Designing a Nanobody Against a Leucine-Rich Repeat Protein

The site on this Escherichia coli leucine-rich repeat protein poses a problem of mixed chemistry. Its strands present charged, hydroxyl-bearing and hydrophobic side chains close together, so a binder must cover nonpolar surface without stranding polar groups that give up their water. All structures and outcomes here are computed predictions, not measurements.

Target sequence: MLPTSQLRPSGTFYSNSAETSAGIKSEITPTQIEEARAIGRLYIKDCDIEYLPQLPNEITSVTIENCNNLTTLTGLPVNTQNLSVINCEKLQITDIPSTVKIYILN

Starting nanobody: QVQLVETGGGLVQAGGSLRLSCATSGFTSDFWIGGWYRQAPGKERELVASITFSGSKNYADSVKGRFTISRDNAKNTISLEMNSLKPDDTAVYYCNIVDLDRNNEENWGQGTQVTVSS

Computed backbone of the complex, before any changes:
């Protein structure tokens, strides 16, 4: 029987695949979007996007870390249940449904 | 049940050092944010330092360069190394851990007193 930790999706798409010498990404790729759709979780770290791309409705948990050019969450998946924002200097968190559990750490 | 226990607080003279430890048990999520907060009498609780599951660290401006947060996954501890302590650092220090996969559930310790005498 496999350990429970091996059965959980790793879910850390951008922190592991995003590490370049500069550590900054300019986009969220279609492959990364499909992986997020499949596990229901999107994690974006160290990305210089200014806005979210179109995202699948299967995503219910969104974590955004150190994305200092992101200004709005327009495009947040409509079925989002959990939103966590870590160190995003320009991000304005407005117009988010009251059903979303929001955690902000700056 | 998740439990957090802080140790390492106490009385120290200005310029001294302390190391706080937060033992976590019963926490199984791979997606979390750990933090140390403090609350002085008559003040609101404030973030001191944070560390994420990815290893990213953040510090309050008042402690940058003096405090270091770390995580030991083998011991399930979140530690705060505090150097060059000032009387203004006197507070009750609380650790927490937030489960990013379980509705951002916040789990808090009971706190440990740090007193810095001049």
């Amino acid at each position: 029987m496999l350990p429970t930790s091996q059965l959980r999706p790793s879910g850390t798409f951008y922190s592991n695949s995003a590490e370049t010498s500069a550590g900054i990404k300019s986009e969220i790729t279609p492959t990364q979007i499909e992986e997020a759709r499949a596990i229901g979780r999107l994690y974006i770290k160290d990305c210089d996007i200014e806005y979210l791309p179109q995202l699948p409705n299967e995503i219910t948990s969104v974590t955004i870390e150190n994305c200092n050019n992101l200004t709005t969450l327009t495009g947040l998946p409509v079925n989002t249940q959990n939103l966590s924002v870590i160190n995003c200097e320009k991000l304005q968190i407005t117009d988010i449904p009251s059903t979303v559990k929001i955690y902000i750490l700056n | 049940q998740v439990q957090l226990v802080e140790t390492g607080g106490g009385l120290v003279q200005a310029g001294g050092s302390l190391r706080l430890s937060c033992a976590t048990s019963g926490f199984t999520s791979d997606f979390w944010i750990g933090g140390w907060y403090r609350q002085a009498p008559g003040k609101e609780r404030e973030l001191v330092a944070s560390i994420t599951f990815s290893g990213s660290k953040n510090y309050a401006d008042s402690v940058k360069g003096r405090f270091t947060i770390s995580r030991d996954n083998a011991k399930n501890t979140i530690s705060l190394e505090m150097n060059s302590l000032k009387p203004d650092d006197t507070a009750v220090y609380y650790c927490n851990i937030v489960d990013l996969d379980r509705n951002n559930e916040e789990n808090w310790g009971q706190g440990t007193q740090v007193t810095v005498s001049s």

Residues are numbered sequentially along each chain, not by an antibody scheme, and belong to the nanobody unless identified as the target's. Each round mutates the baseline, the best design so far, and is compared with it.

1. Asp30Ser in CDR1 accompanies Asn103Pro and Asn104Phe in CDR3. Asp30 has no lasting contact, Asn103 rests against target Lys101, and Asn104 touches target Tyr103 while hydrogen-bonding to target Ser84 and the backbone of Leu83 and Lys101. The variant ranks far worse, and the baseline stands. With no reliable binding geometry predicted, lost hydrogen bonds or a proline-constrained loop are only possible explanations.

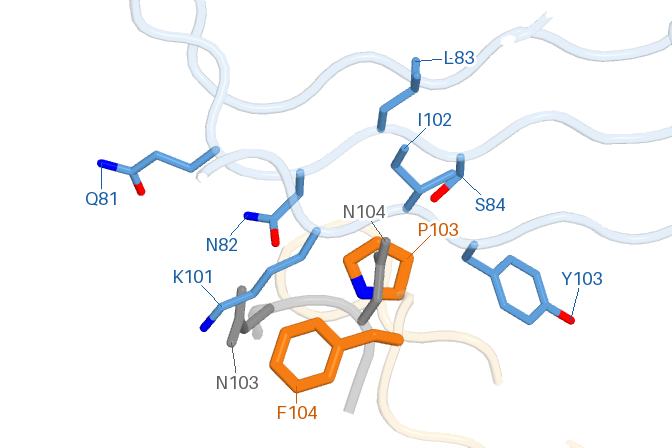
Asn103Pro and Asn104Phe near target Asn82, Ser84, Lys101 and Tyr103, with old side chains gray, new ones orange and target residues blue. Throughout, dashed lines are the polar contacts of just the one model drawn; the text follows the consensus of the predictions, so the two can differ.

2. Thr52Gln lengthens a CDR2 residue that lies against target Ile86. It ranks worse and is dropped. The model cannot place the nanobody confidently; perhaps flexible glutamine fits this spot less well than compact threonine.

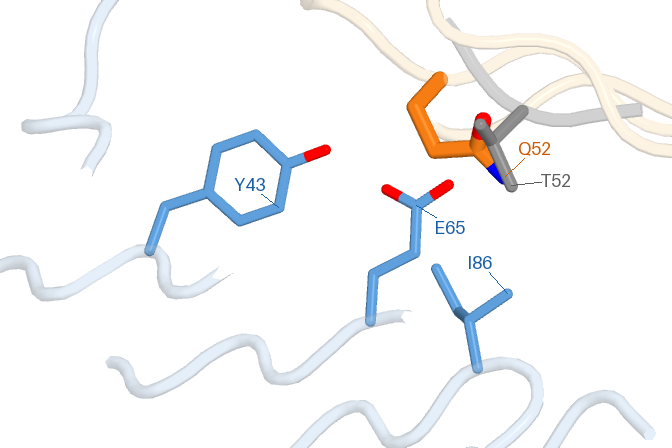
Thr52Gln with target Tyr43, Glu65 and Ile86.

3. Asn103Leu replaces the CDR3 amide that touches target Lys101. The design ranks better and becomes the baseline. Leucine contacts target Asn82, Lys101, Ile102 and Tyr103, and the nanobody resettles with the backbones of residues 101 and 103 hydrogen-bonded to target Asn82. Broader nonpolar contact and these bonds apparently outweigh the hydrogen bonds that Asn104 loses.

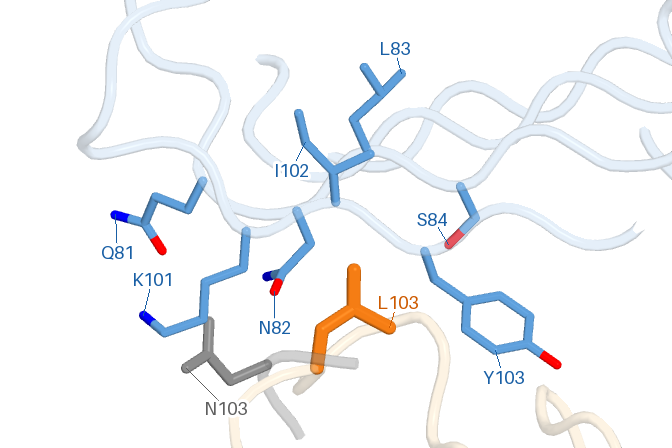
Asn103Leu with target Asn82, Lys101, Ile102 and Tyr103.

4. Arg102Ser shortens a CDR3 residue that only grazes target Asn82. The ranking is essentially unchanged, and arginine stays. Serine makes equally little contact, suggesting that neither side chain contributes much here.

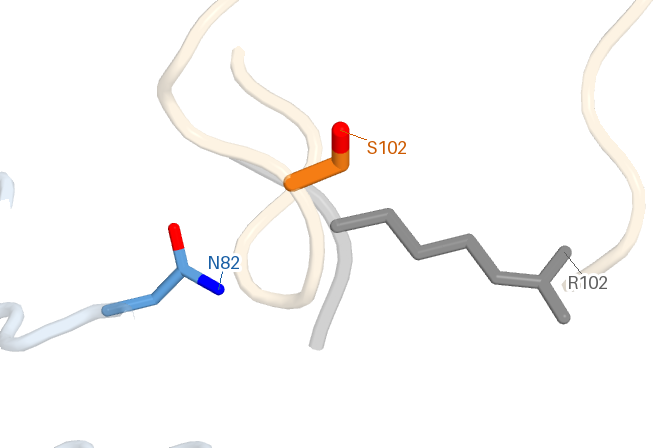
Arg102Ser beside target Asn82.

5. Ile33Val, Ser56Thr and Val98Arg alter one residue in each CDR. Ile33 covers target Ile86, Tyr103 and Leu105, Ser56 hydrogen-bonds to target Glu65, and Val98 touches target Tyr103. Together they rank better, and all are kept. Val33 and Arg98 both meet target Tyr103, and Thr56 retains the hydrogen bond. In the adjusted complex, Ser54 gains a bond to target Glu65 and Asn58 to target Asn87. This richer polar network may explain the gain, though no single mutation can be credited.

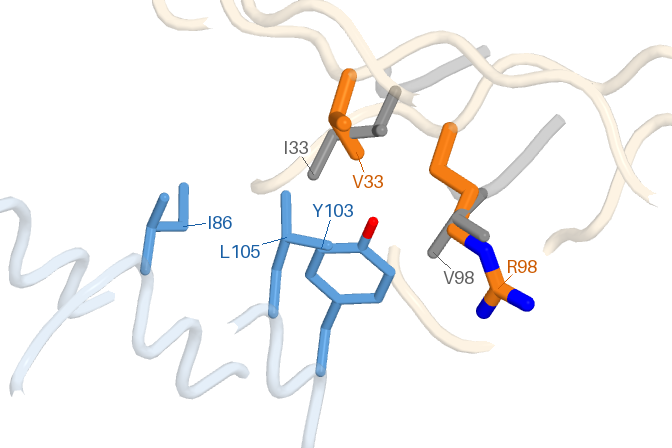
Ile33Val and Val98Arg with target Ile86, Tyr103 and Leu105.

6. Phe27Ile changes a CDR1 residue with no persistent target contact. The result ranks far worse and is discarded. Isoleucine also stays clear of the target, but the nanobody moves and Phe31 loses target Thr63. The ring at 27 may support the loop's shape.

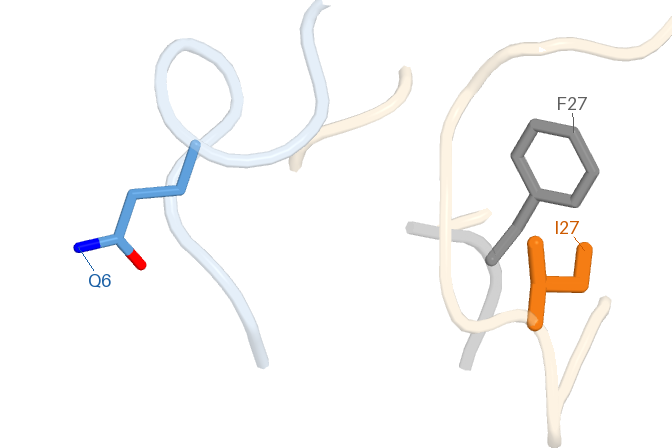
Phe27Ile with target Gln6.

7. Val33Leu and Asp101Glu each add a carbon. Val33 touches target Tyr103, while Asp101 forms a salt bridge with target Arg41 and hydrogen-bonds to target Ser61 and, through its backbone, Asn82. The pair ranks far worse, leaving the baseline in place. Leu33 keeps its contact and Glu101 the salt bridge, but the bond to target Ser61 disappears as the nanobody shifts. Either longer side chain could be upsetting the fit.

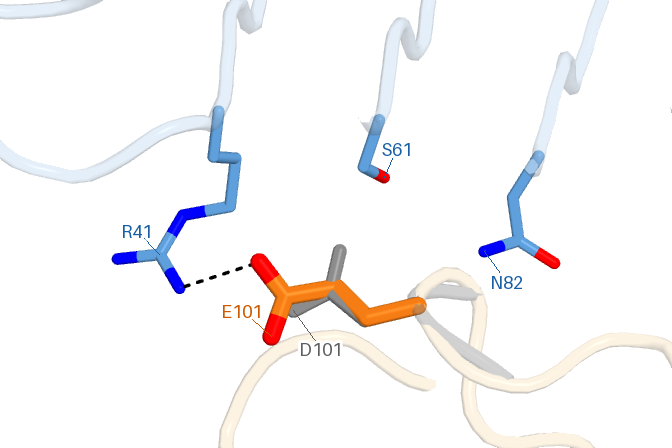
Asp101Glu with target Arg41, Ser61 and Asn82.

8. Phe31Tyr, Phe53Met and Asp101Ala come together. Phe31 lies against target Arg41, Tyr43 and Thr63, Phe53 against target Tyr43, and Asp101 pairs with target Arg41 and Ser61. This combination ranks worse and is set aside. Tyr31 leaves target Thr63 and hydrogen-bonds to the backbone of target Phe13, and Met53 still meets target Tyr43. Alanine forms neither the salt bridge nor the side-chain hydrogen bond, a plausible cost.

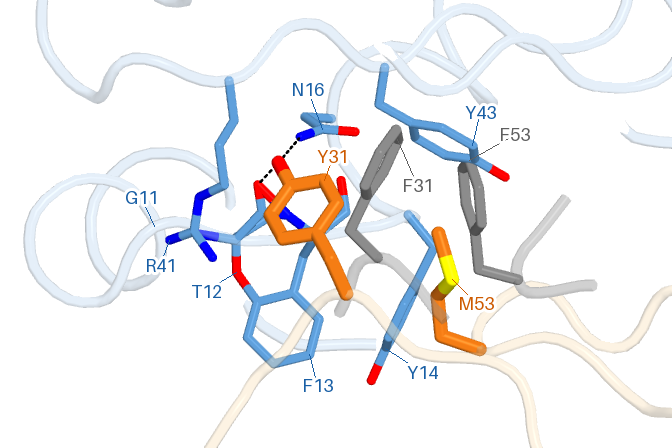
Phe31Tyr and Phe53Met with target Thr12, Phe13, Arg41 and Tyr43.

9. Arg102Asn and Asn104Asp make CDR3 more negative. Arg102 skims target Asn82, and Asn104 rests against target Lys101. The design ranks better, so both mutations carry forward. Asn102 remains peripheral and Leu100 loses a backbone bond to target Ser61, but Asp104 adds a salt bridge to target Lys101. Charge pairing is the likely benefit, although removing arginine may also help.

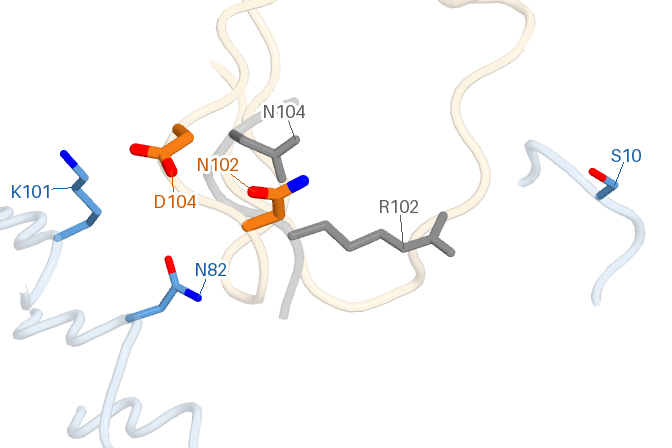
Arg102Asn and Asn104Asp with target Ser10, Asn82 and Lys101.

10. Phe27Met, Phe53Tyr and Asp104Ser replace, respectively, a ring away from the interface, a ring against target Tyr43, and the partner of target Lys101. They rank far worse and are not kept. Tyr53 gains target Ile39 and a bond to the backbone of target Tyr43, but the salt bridge at 104 goes, and Asn58 leaves target Asn87 and Leu105. These losses, or weaker loop support at 27, could be responsible.

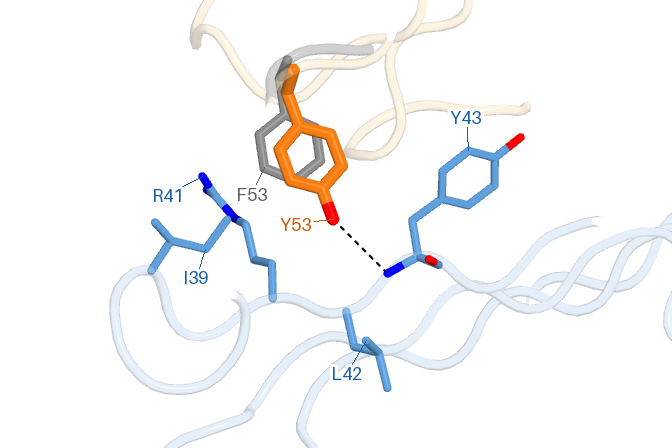
Phe53Tyr with target Ile39, Arg41 and Tyr43, the old binder superimposed on the new pose.

11. Lys57Ile removes a CDR2 charge that has no regular target partner. The two designs rank about equally, and lysine stays. Despite some movement of the nanobody, isoleucine finds no partner either, which probably explains the indifference.

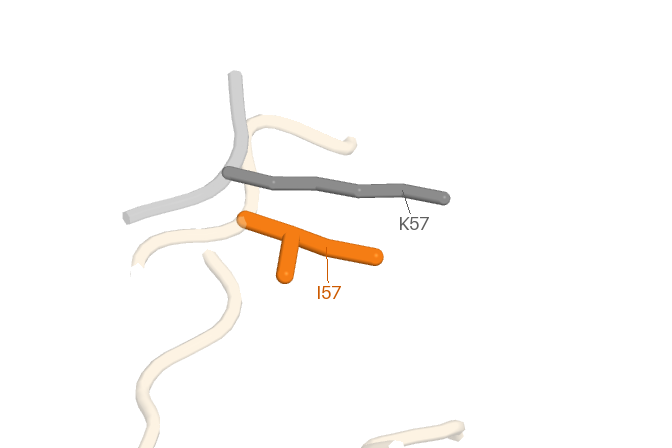
Lys57Ile, with no target residue close enough to draw.

12. Asp30Tyr, Val33Ile and Asp104Gly alter residues that meet target Tyr14, Tyr103 and Lys101, respectively. The variant ranks far worse, and the baseline holds. In a changed orientation, Tyr30 adds target Arg8, Ile33 trades target Tyr103 for Leu105, and Phe31 loses target Thr63. Glycine forfeits the salt bridge and may loosen CDR3, and the new contacts apparently cannot compensate.

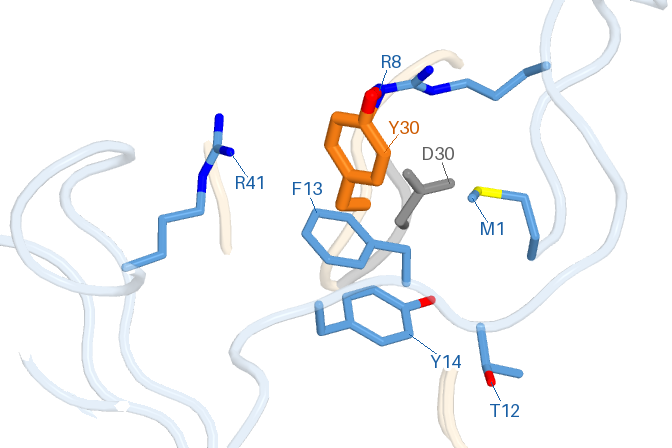
Asp30Tyr with target Arg8, Phe13 and Tyr14.

13. Glu105Asn neutralizes a CDR3 residue that does not consistently reach the target. It ranks better and enters the baseline. The nanobody repositions, but asparagine makes no lasting contact either, so the contacts do not explain the gain.

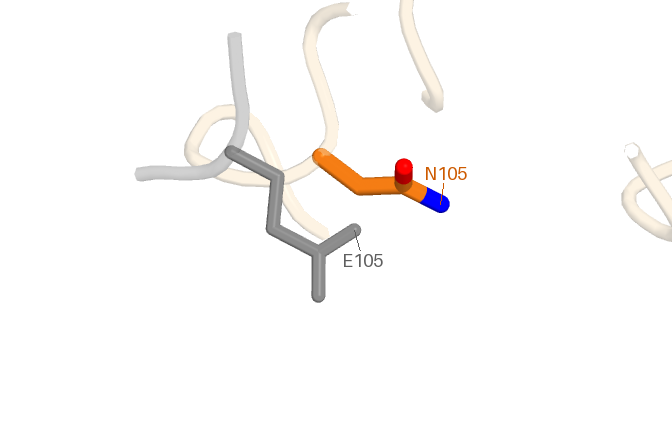
Glu105Asn, with no target residue near enough to show.

14. Phe53Leu, Arg98Tyr and Asp104Glu are tried together. Phe53 touches target Phe13 and Tyr43, Arg98 lies against target Tyr103, and Asp104 pairs with target Lys101. The trio ranks far worse and is dropped. Tyr98 keeps its contact, but Leu53 loses target Phe13, and Glu104 makes no salt bridge despite its charge. Side-chain length may therefore matter at 104, though its effect is not isolated.

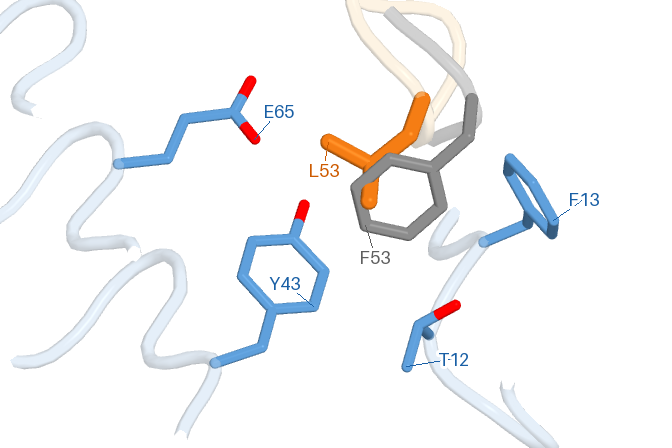
Phe53Leu with target Phe13, Tyr43 and Glu65.

15. Asn102Ser changes the CDR3 residue that brushes target Asn82. The mutant ranks far worse, so asparagine remains. Serine is also peripheral, but the complex shifts and Asp104 parts from target Lys101. Asn102 may help position that salt bridge, which did not exist when serine was tolerated in round 4.

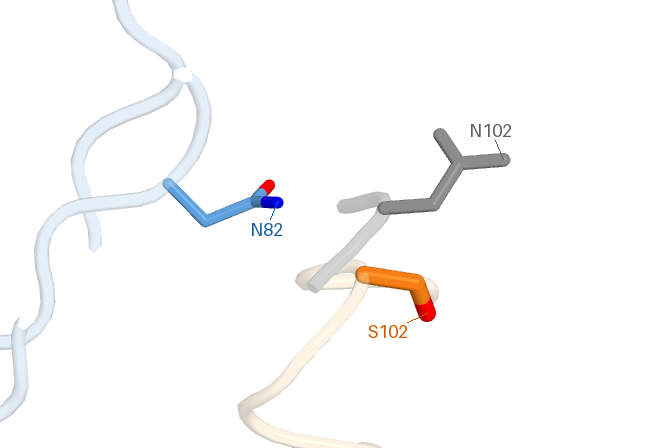
Asn102Ser beside target Asn82.

16. Ser54Phe puts a ring in place of the CDR2 hydroxyl that hydrogen-bonds to target Tyr43 and Glu65, next to Lys45. It ranks far worse and is discarded. Phenylalanine touches target Pro9, Tyr14 and Lys45 but supplies neither bond. Its bulk probably displaces the nanobody from a spot suited to a small polar group.

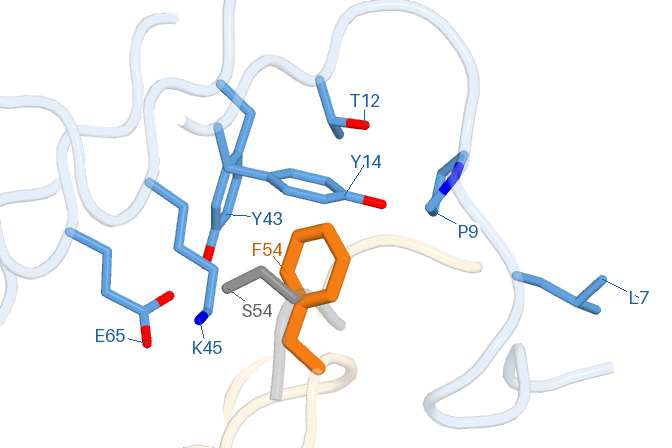
Ser54Phe with target Pro9, Tyr14, Tyr43, Lys45 and Glu65.

17. Phe31Asp and Ser54Leu replace the ring against target Arg41, Tyr43 and Thr63 and the hydroxyl bonded to target Tyr43 and Glu65. The pair ranks far worse, and neither is kept. Asp31 gains a salt bridge to target Arg41 but loses Thr63. Leu54, like phenylalanine, makes no hydrogen bonds, which may be cost enough.

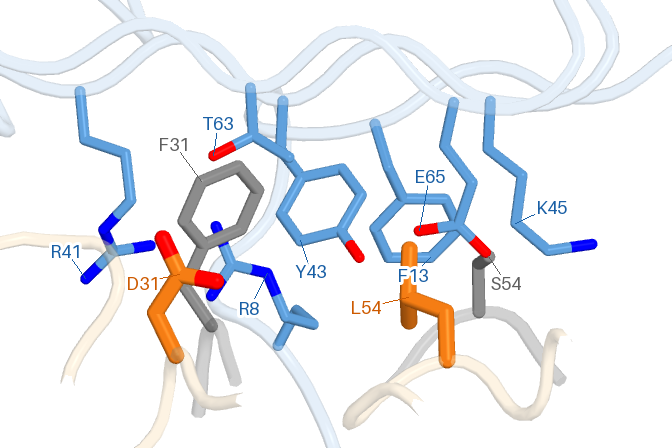
Phe31Asp and Ser54Leu with target Arg41, Tyr43, Lys45, Thr63 and Glu65.

18. Thr56Ser, Asn102Arg and Asp104Asn restore starting residues. Thr56 both touches and hydrogen-bonds to target Glu65, Asn102 grazes target Asn82, and Asp104 pairs with target Lys101. The reversion ranks far worse, and the baseline stands. Ser56 keeps only the hydrogen bond, Ser54 loses its bond to target Tyr43, and the salt bridge at 104 vanishes. These losses plausibly undo the benefits of rounds 5 and 9, at least in part.

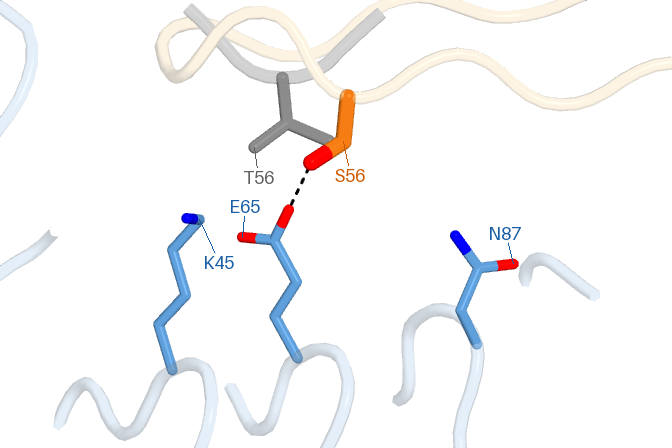
Thr56Ser with target Lys45, Glu65 and Asn87.

The best design is that of round 13, carrying Ile33Val, Ser56Thr, Val98Arg, Arg102Asn, Asn103Leu, Asn104Asp and Glu105Asn. It ranks far better than the start, with a confidently predicted interface.

Final nanobody: QVQLVETGGGLVQAGGSLRLSCATSGFTSDFWVGGWYRQAPGKERELVASITFSGTKNYADSVKGRFTISRDNAKNTISLEMNSLKPDDTAVYYCNIRDLDNLDNENWGQGTQVTVSS

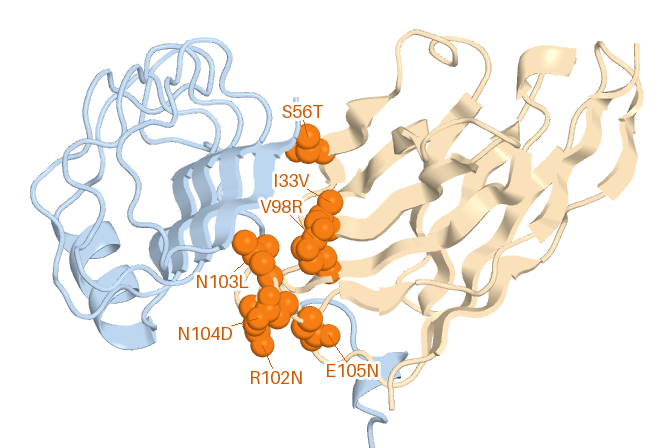
The final complex, with the target pale blue, the binder pale orange and side chains that differ from the start as orange spheres.

For this target, the predictions favor a CDR3 with short acidic side chains at 101 and 104, paired with target Arg41 and Lys101. Between them, leucine at 103 covers the target strand from Lys101 to Tyr103, while the loop's backbone bonds to target Asn82. In CDR2, they favor small hydroxyl groups at 54 and 56 around target Tyr43 and Glu65, with Asn58 reaching target Asn87. Phe31 and Phe53 flank target Tyr43, and Val33 and Arg98 meet target Tyr103, although none of these four is tested alone.

The predictions discourage large hydrophobic groups at 54, glutamine at 52 and, on the evidence of combined mutations, lengthening or neutralizing either aspartate. They also favor keeping Phe27, Asn102 and Asn105, which scarcely meet the target, if at all, yet still influence the ranking.